User: The target is the cysteine-rich CPCC domain-containing protein from Listeria booriae.

Target sequence: MNHEEEVLLECFCCHYLTIKERGNYEICAVCGWEDDGSNNKEIYSNANHMTLLEGQANFQKKHHSIKTIDLEISLKIREKYFLAE

Starting minibinder: MLEEKIKKALEIIKETLKGYKDLVIVEILVNEEEDFVIFKVRLIAFDEKEEEYLILVFIVIFYEGKVYVSGEFIDNRDKEEWLEKAKEILNN

Structure prediction before any mutation:
Amino acid sequence: MNHEEEVLLECFCCHYLTIKERGNYEICAVCGWEDDGSNNKEIYSNANHMTLLEGQANFQKKHHSIKTIDLEISLKIREKYFLAE
Amino acid sequence: MLEEKIKKALEIIKETLKGYKDLVIVEILVNEEEDFVIFKVRLIAFDEKEEEYLILVFIVIFYEGKVYVSGEFIDNRDKEEWLEKAKEILNN
């Protein structure tokens, strides 16, 4: 259902639909990943100072791509967005 | 109003980093939405213990009147380009 609307695009780090324009270095509201347009897990992202794979792992453990974020605020922000399939 | 939140965010970061020296704000990125504002702040600071400059990234979130801060411990893996920028700022 939400995939048919072209309002928001998937953040490749956390997979929530948070990105307005692909590859424009927007900060994902959910995980903080700066969207450089790459969905290649092994490519080092200069904007994020890590590979996409590292950011994804951080999100699973730290609730954010870079730094540990309070789970309460992370969950509140996630409620405003839809998770991609 | 955004300027007031930026000032508050920077005050919090500087207090958090009071044990570090030569603090330089390199970049401030903003995601402003109706219900929240997120700042991603890149800084350079001197770590006296390791005797080196570090790249620091702070996340500050303003949500419904509350402020959330994270990012005391910093990724120094992408070093030379950012460190050169910081040294230029510190020397001016």

Expert: Every structure and binding outcome here comes from prediction rather than measurement.

User: In the first trial, do D75Q and D78L reduce the binder's affinity for the target?

Expert: Yes, predicted affinity falls sharply, so the starting design remains the baseline. Both swaps sit in a binder loop, where D75 only grazes target H49, while D78 hydrogen-bonds to it and rests against target Y44. Leucine cannot form that bond, which may explain the loss, but the variant has no reliable pose to show new contacts.

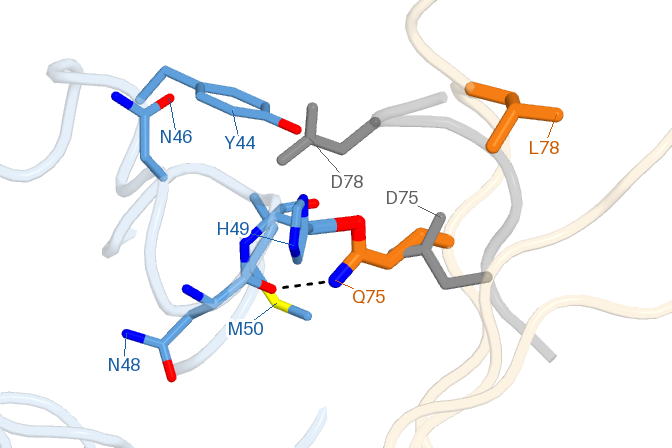
D75Q and D78L near target Y44 and H49, with old side chains gray, new ones orange and target residues blue. Each close-up shows one of several predicted models, with close polar atoms joined by dashes; some don't hold up in repeat predictions, and the text doesn't count them.

User: Is binding better after R42Y and D78T, or not?

Expert: It's predicted to be much worse. R42, on the binder's second strand, forms a salt bridge with target E34 and hydrogen-bonds to target H49 and the A47 backbone. Tyrosine lacks its charge, and threonine may not replace D78 at target H49. The variant's placement is uncertain, and either swap could be responsible.

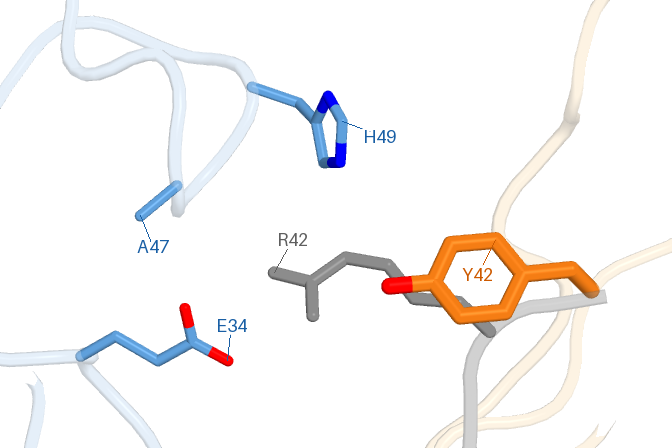
R42Y overlaid on the baseline pose, beside target E34, A47 and H49.

User: Identify the impact of L29F and K40N on binding strength.

Expert: Computed binding strength drops steeply, with no dependable pose. Binder L29, on the first strand, lies against target I27 and E34. Binder K40, on the second, pairs with target E34, touches I66 and hydrogen-bonds to the G32 backbone. Neutral asparagine is probably too short to do the same, and phenylalanine may crowd its neighbors.

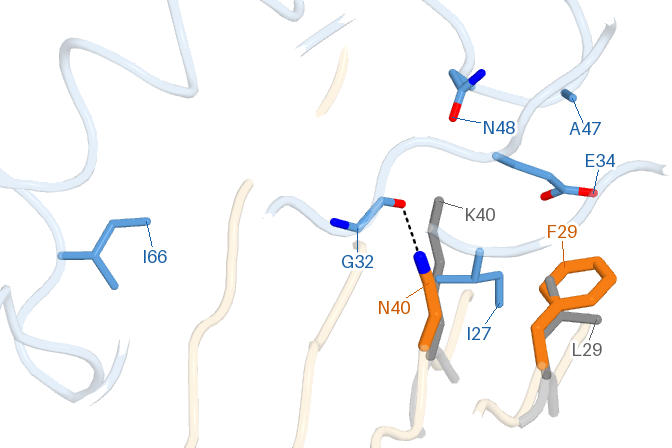
K40N and L29F with target I27, G32, E34 and I66.

User: Do K40D and F73W reduce affinity?

Expert: Yes, modelled affinity decreases. Aspartate puts a negative charge where lysine pairs with target E34, so repulsion is plausible. Binder loop residue F73 bonds to target K67 through its own backbone, which tryptophan could also do in principle. The new contacts are unresolved.

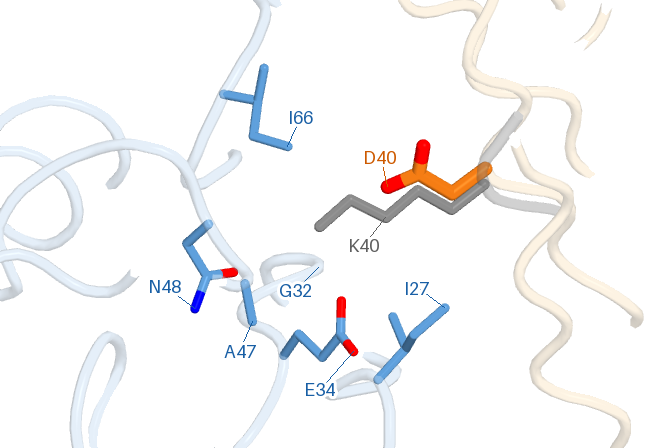
K40D among target G32, E34 and I66.

User: Is binding better with F36H and Y63K?

Expert: No, it's expected to be far worse. On the binder's second strand, F36 nestles against target A29, K80 and Y81, while Y63 on the third meets target I73, K76 and K80. No clear pose emerges, but histidine offers less hydrophobic surface, and the added lysine may be repelled by the target's lysines.

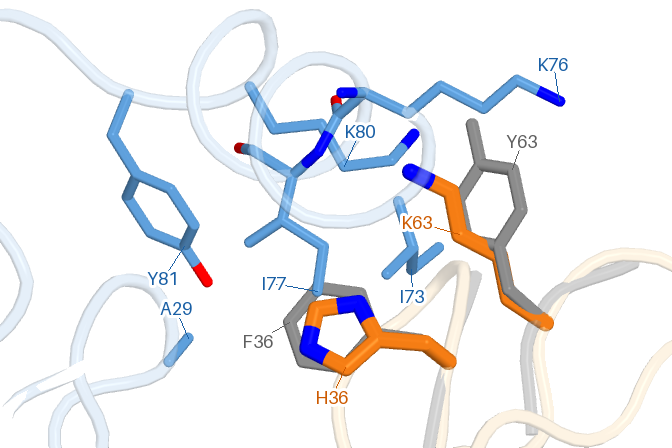
F36H and Y63K superimposed on the baseline pose, near target A29, I73, K76, K80 and Y81.

User: What do R42Y and Y68V do to binding strength?

Expert: Predicted strength decreases greatly, leaving the binder's position unclear. The binder again gives up the arginine that pairs with target E34. On its fourth strand, Y68 leans on target I73, which a shorter valine might miss. Both R42Y variants fare badly, though neither isolates that swap.

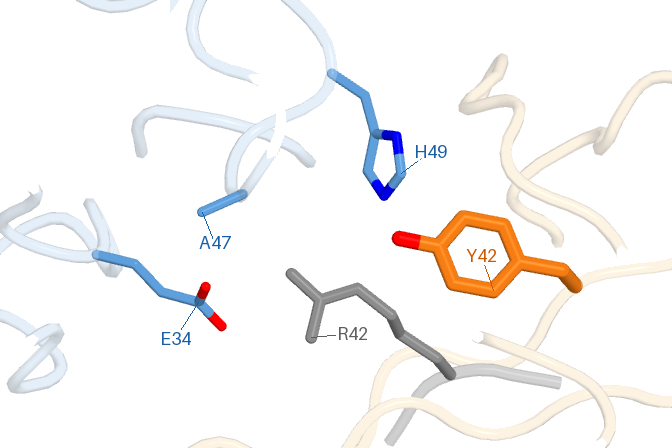
R42Y placed on the baseline pose, with target E34, A47 and H49.

User: Do N31E and Y68F lower affinity?

Expert: Yes, computed affinity is much lower. N31, on the binder's first strand, hydrogen-bonds to the backbone of target I27. Glutamate is longer and lacks the amide's hydrogen-bond donor, whereas phenylalanine keeps the ring that meets target I73. That makes N31E the likelier cause, without a trustworthy pose to confirm it.

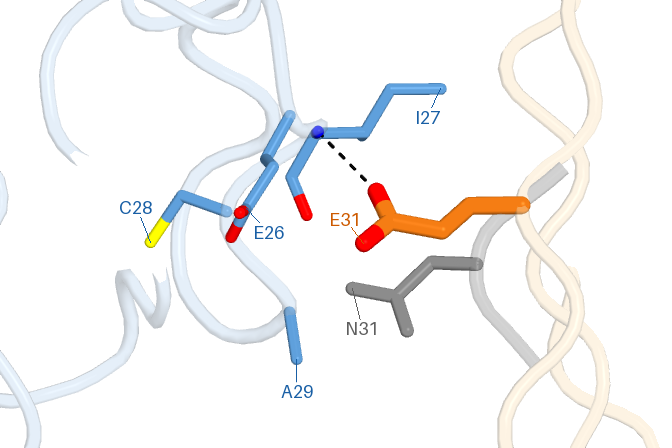
N31E alongside target E26, I27, C28 and A29.

User: Is binding better after K40Y and G71D, or not?

Expert: It's far worse in the prediction, and no pose is convincing. Tyrosine cannot reproduce the lysine's salt bridge with target E34. Binder G71 only brushes target K67, and although aspartate might attract that lysine, replacing glycine could also strain the loop.

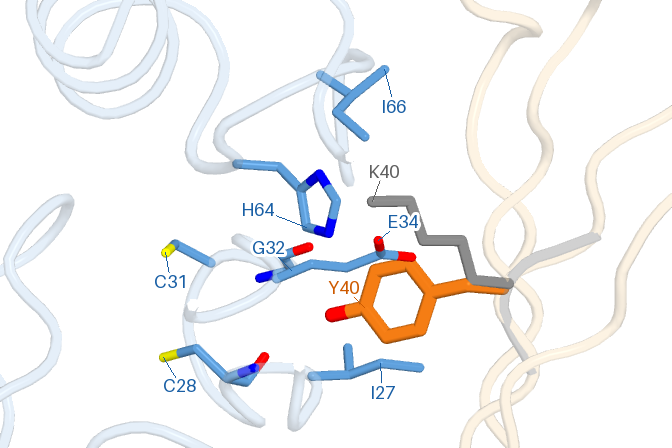
K40Y laid onto the baseline pose, near target I27, G32, E34 and H64.

User: Identify the effect of F36V and D75N on binding strength.

Expert: Modelled strength falls a long way. Valine probably cannot cover target A29, K80 and Y81 as the phenylalanine ring does. D75N removes a charge from a loop position with only a glancing contact to target H49. Where this variant sits is uncertain.

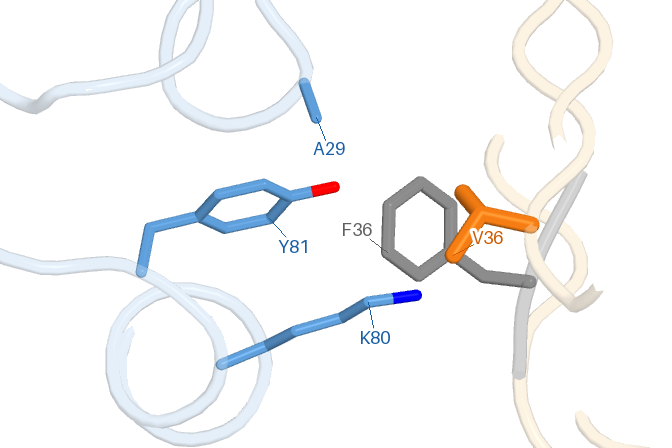
F36V beside target A29, K80 and Y81.

User: Do E33Q and S70A reduce affinity?

Expert: Yes, expected affinity drops heavily. Binder E33, on the first strand, forms a salt bridge with target K20. In a binder loop, S70 hydrogen-bonds to the target's T68 backbone and touches its I69. Losing the charge and the hydroxyl could loosen both sites, though the new contacts cannot be read reliably.

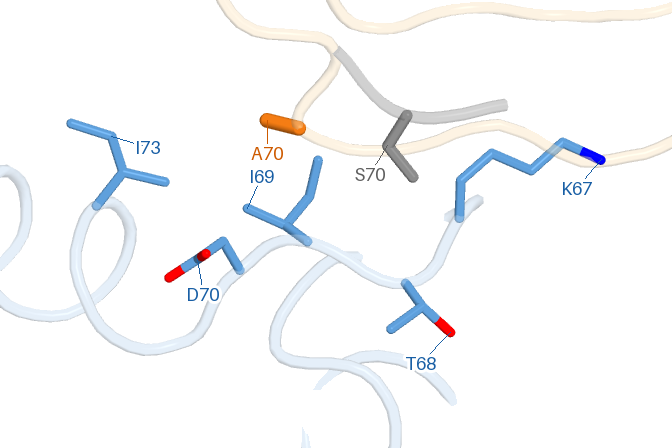
S70A overlaid on the baseline pose, next to target T68 and I69.

User: Does binding improve with F36H and K79F?

Expert: No, it's predicted to be much weaker, with no settled pose. K79, in the binder's second helix, has no consistent target contact, so contacts say little about that swap. Histidine again makes binder position 36 more polar, which may suit the surface at target A29 and Y81 poorly.

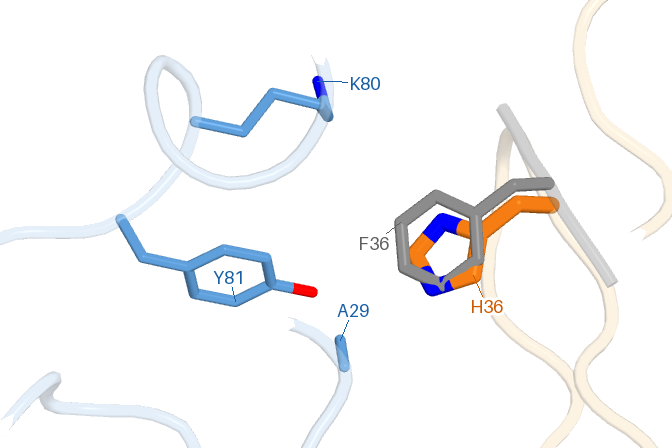
F36H with target A29, K80 and Y81.

User: What is the impact of K40H and Y68A on binding strength?

Expert: Predicted strength increases greatly, and this becomes the baseline. Binder H40 trades lysine's salt bridge for a hydrogen bond to target E34 and fits against target I27, G32 and E34, suggesting that a compact polar ring suits this spot. Binder A68 only skims target I69, D70 and I73.

Elsewhere, binder N31 gains packing with target I27, binder Y63 reaches target I77, and the binder's G71 backbone bonds to target K67. Binder I61 loses its contacts with target I73 and I77. Neither swap can be credited alone.

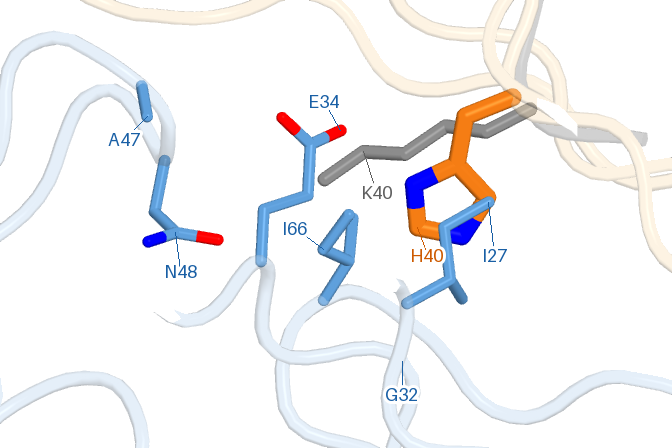
K40H among target I27, G32, E34 and I66.

User: Do I59F and G71S reduce affinity from this baseline?

Expert: Yes, computed affinity decreases sharply. I59, on the binder's third strand, sits against target H64, I66 and I69, whereas F59 meets target G32 instead, perhaps because the ring fits the original site poorly. Binder S71 loses glycine's backbone bond to target K67 and just grazes target S65 and I66. Binder R42 also loses its bond to target H49.

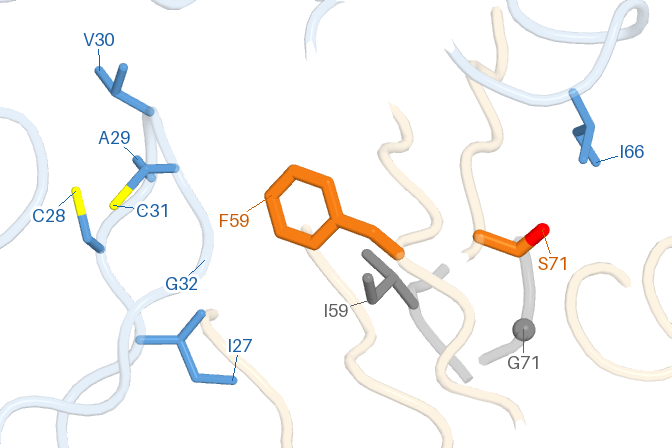
I59F and G71S with target I27, G32 and I66.

User: Is binding better after I38M and L54K, or not?

Expert: It's modelled as far worse. On the binder's second strand, I38 touches target I27 and A29, but methionine keeps only A29. Binder Y63 also loses target I77. A branched side chain may fill this space better. Binder position 54, on the third strand, has no stable target contact before or after, so any effect there may be indirect.

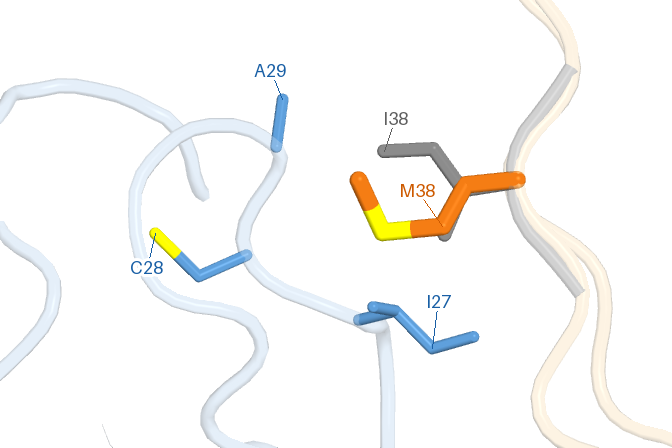
I38M beside target I27, C28 and A29.

User: Identify the impact of I59F and A68Y.

Expert: Expected binding strength decreases greatly. A68Y restores the tyrosine that meets target I73 in the starting design, while I59F again enlarges the side chain facing target H64, I66 and I69. With no reliable pose, crowding is only an inference, but it fits both I59F variants.

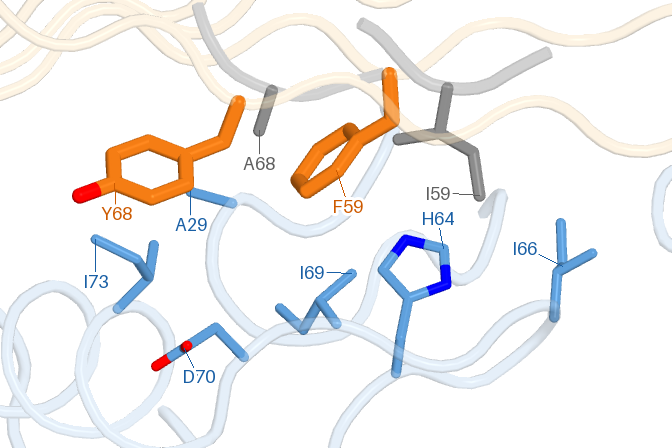
I59F and A68Y near target H64, I66, I69 and I73.

User: Do A68Y and G71S reduce affinity?

Expert: No, predicted affinity increases, and both swaps join the baseline. Binder Y68 rests on target I73, which alanine hardly reaches. The backbone hydrogen bond from binder position 71 shifts from target K67 to the T68 backbone. Binder I61 regains target I73 and I77, and binder V57 picks up target K67.

At target E34, the binder loses its H40 hydrogen bond and R42 salt bridge, but also a close, like-charge approach by its own E27. Each swap fares badly alongside I59F, which casts further suspicion on that phenylalanine without showing which swap helps here.

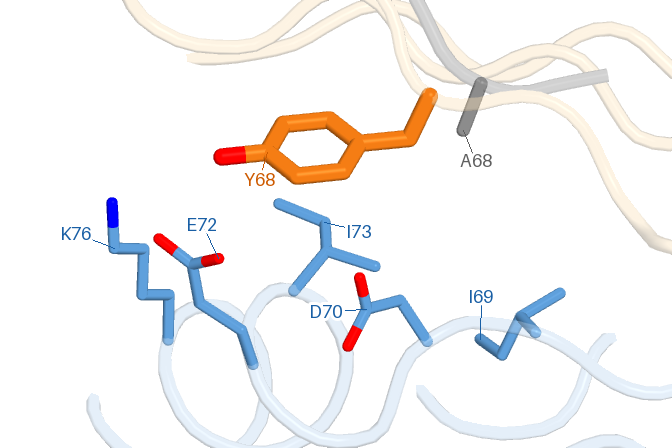
A68Y beside target I69, D70 and I73.

User: Is binding better with F36I and H40W?

Expert: No, it's computed to be much worse, with no credible placement. In this baseline, binder F36 contacts target A29, I77, K80 and Y81, while binder H40 touches target I27 and G32 and hydrogen-bonds to target H64. Isoleucine may underfill the first site, and tryptophan may overfill the second.

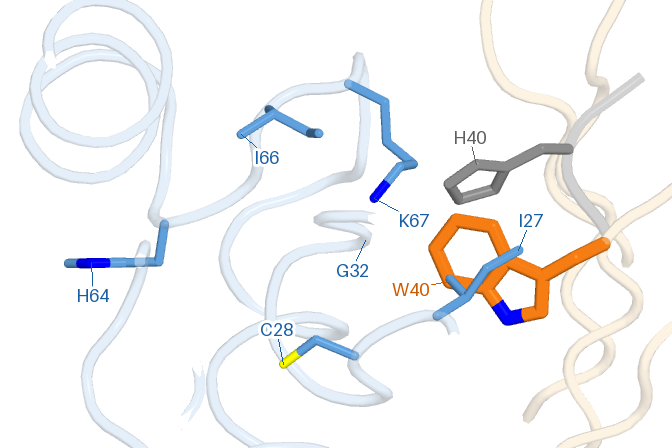
H40W among target I27, G32 and H64.

User: How do E33T and W82N affect binding strength?

Expert: Predicted strength falls steeply, so the baseline stays. Threonine cannot form the salt bridge to target K20, and asparagine removes the broad ring that the binder's second helix lays against target H49. Either loss could matter, and the new pose is too uncertain to tell.

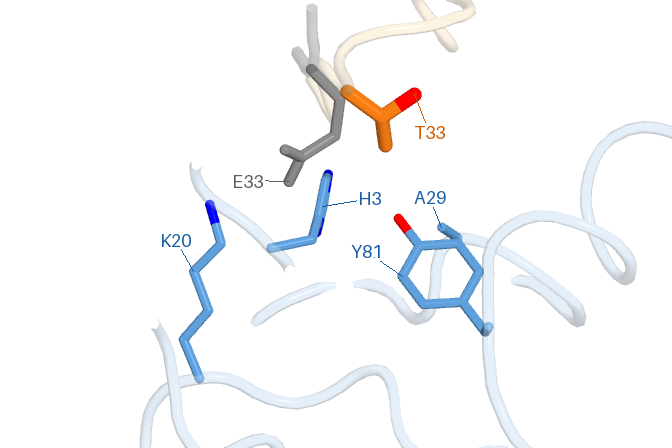
E33T superimposed on the baseline pose, near target K20, A29 and Y81.

User: Which design is best overall, and what does this target want from a binder?

Expert: The best carries K40H and G71S, with Y68 restored. It has a confidently modelled interface and is predicted to bind far better than the start.

Final sequence: MLEEKIKKALEIIKETLKGYKDLVIVEILVNEEEDFVIFHVRLIAFDEKEEEYLILVFIVIFYEGKVYVSSEFIDNRDKEEWLEKAKEILNN

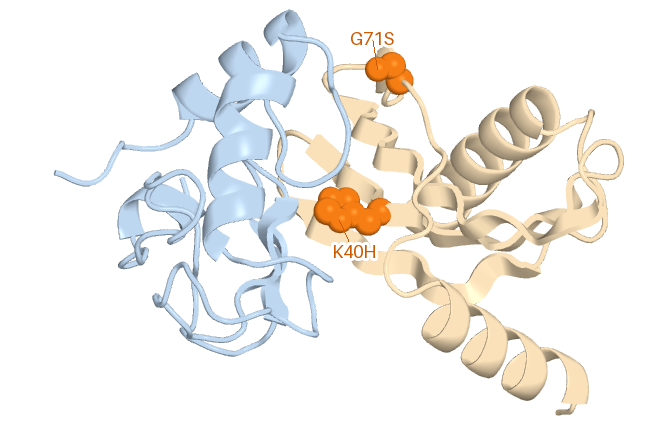
The whole final complex, with the target pale blue, the binder pale orange and side chains that differ from the start as orange spheres.

The predictions favor a largely hydrophobic binder sheet, although paired swaps make each preference an inference. Aromatic F36 and Y63 cover the target around K80, and Y68 meets target I73. Branched side chains fill in nearby: L29 against target I27, I38 against target A29, I59 against target H64 and I69, and I61 against target I73 and I77.

They also favor a compact polar ring at binder position 40, an amide at 31 for the target's I27 backbone, and acids at 33 and 35 for target K20 and K80. Binder S71 pairs backbones with target T68, while binder D78 and W82 hold target H49.

The changes to avoid are smaller or more polar residues at binder position 36, an acid or large aromatic at 40, extra bulk at 59, tyrosine at 42, and loss of the acids at 33 and 78.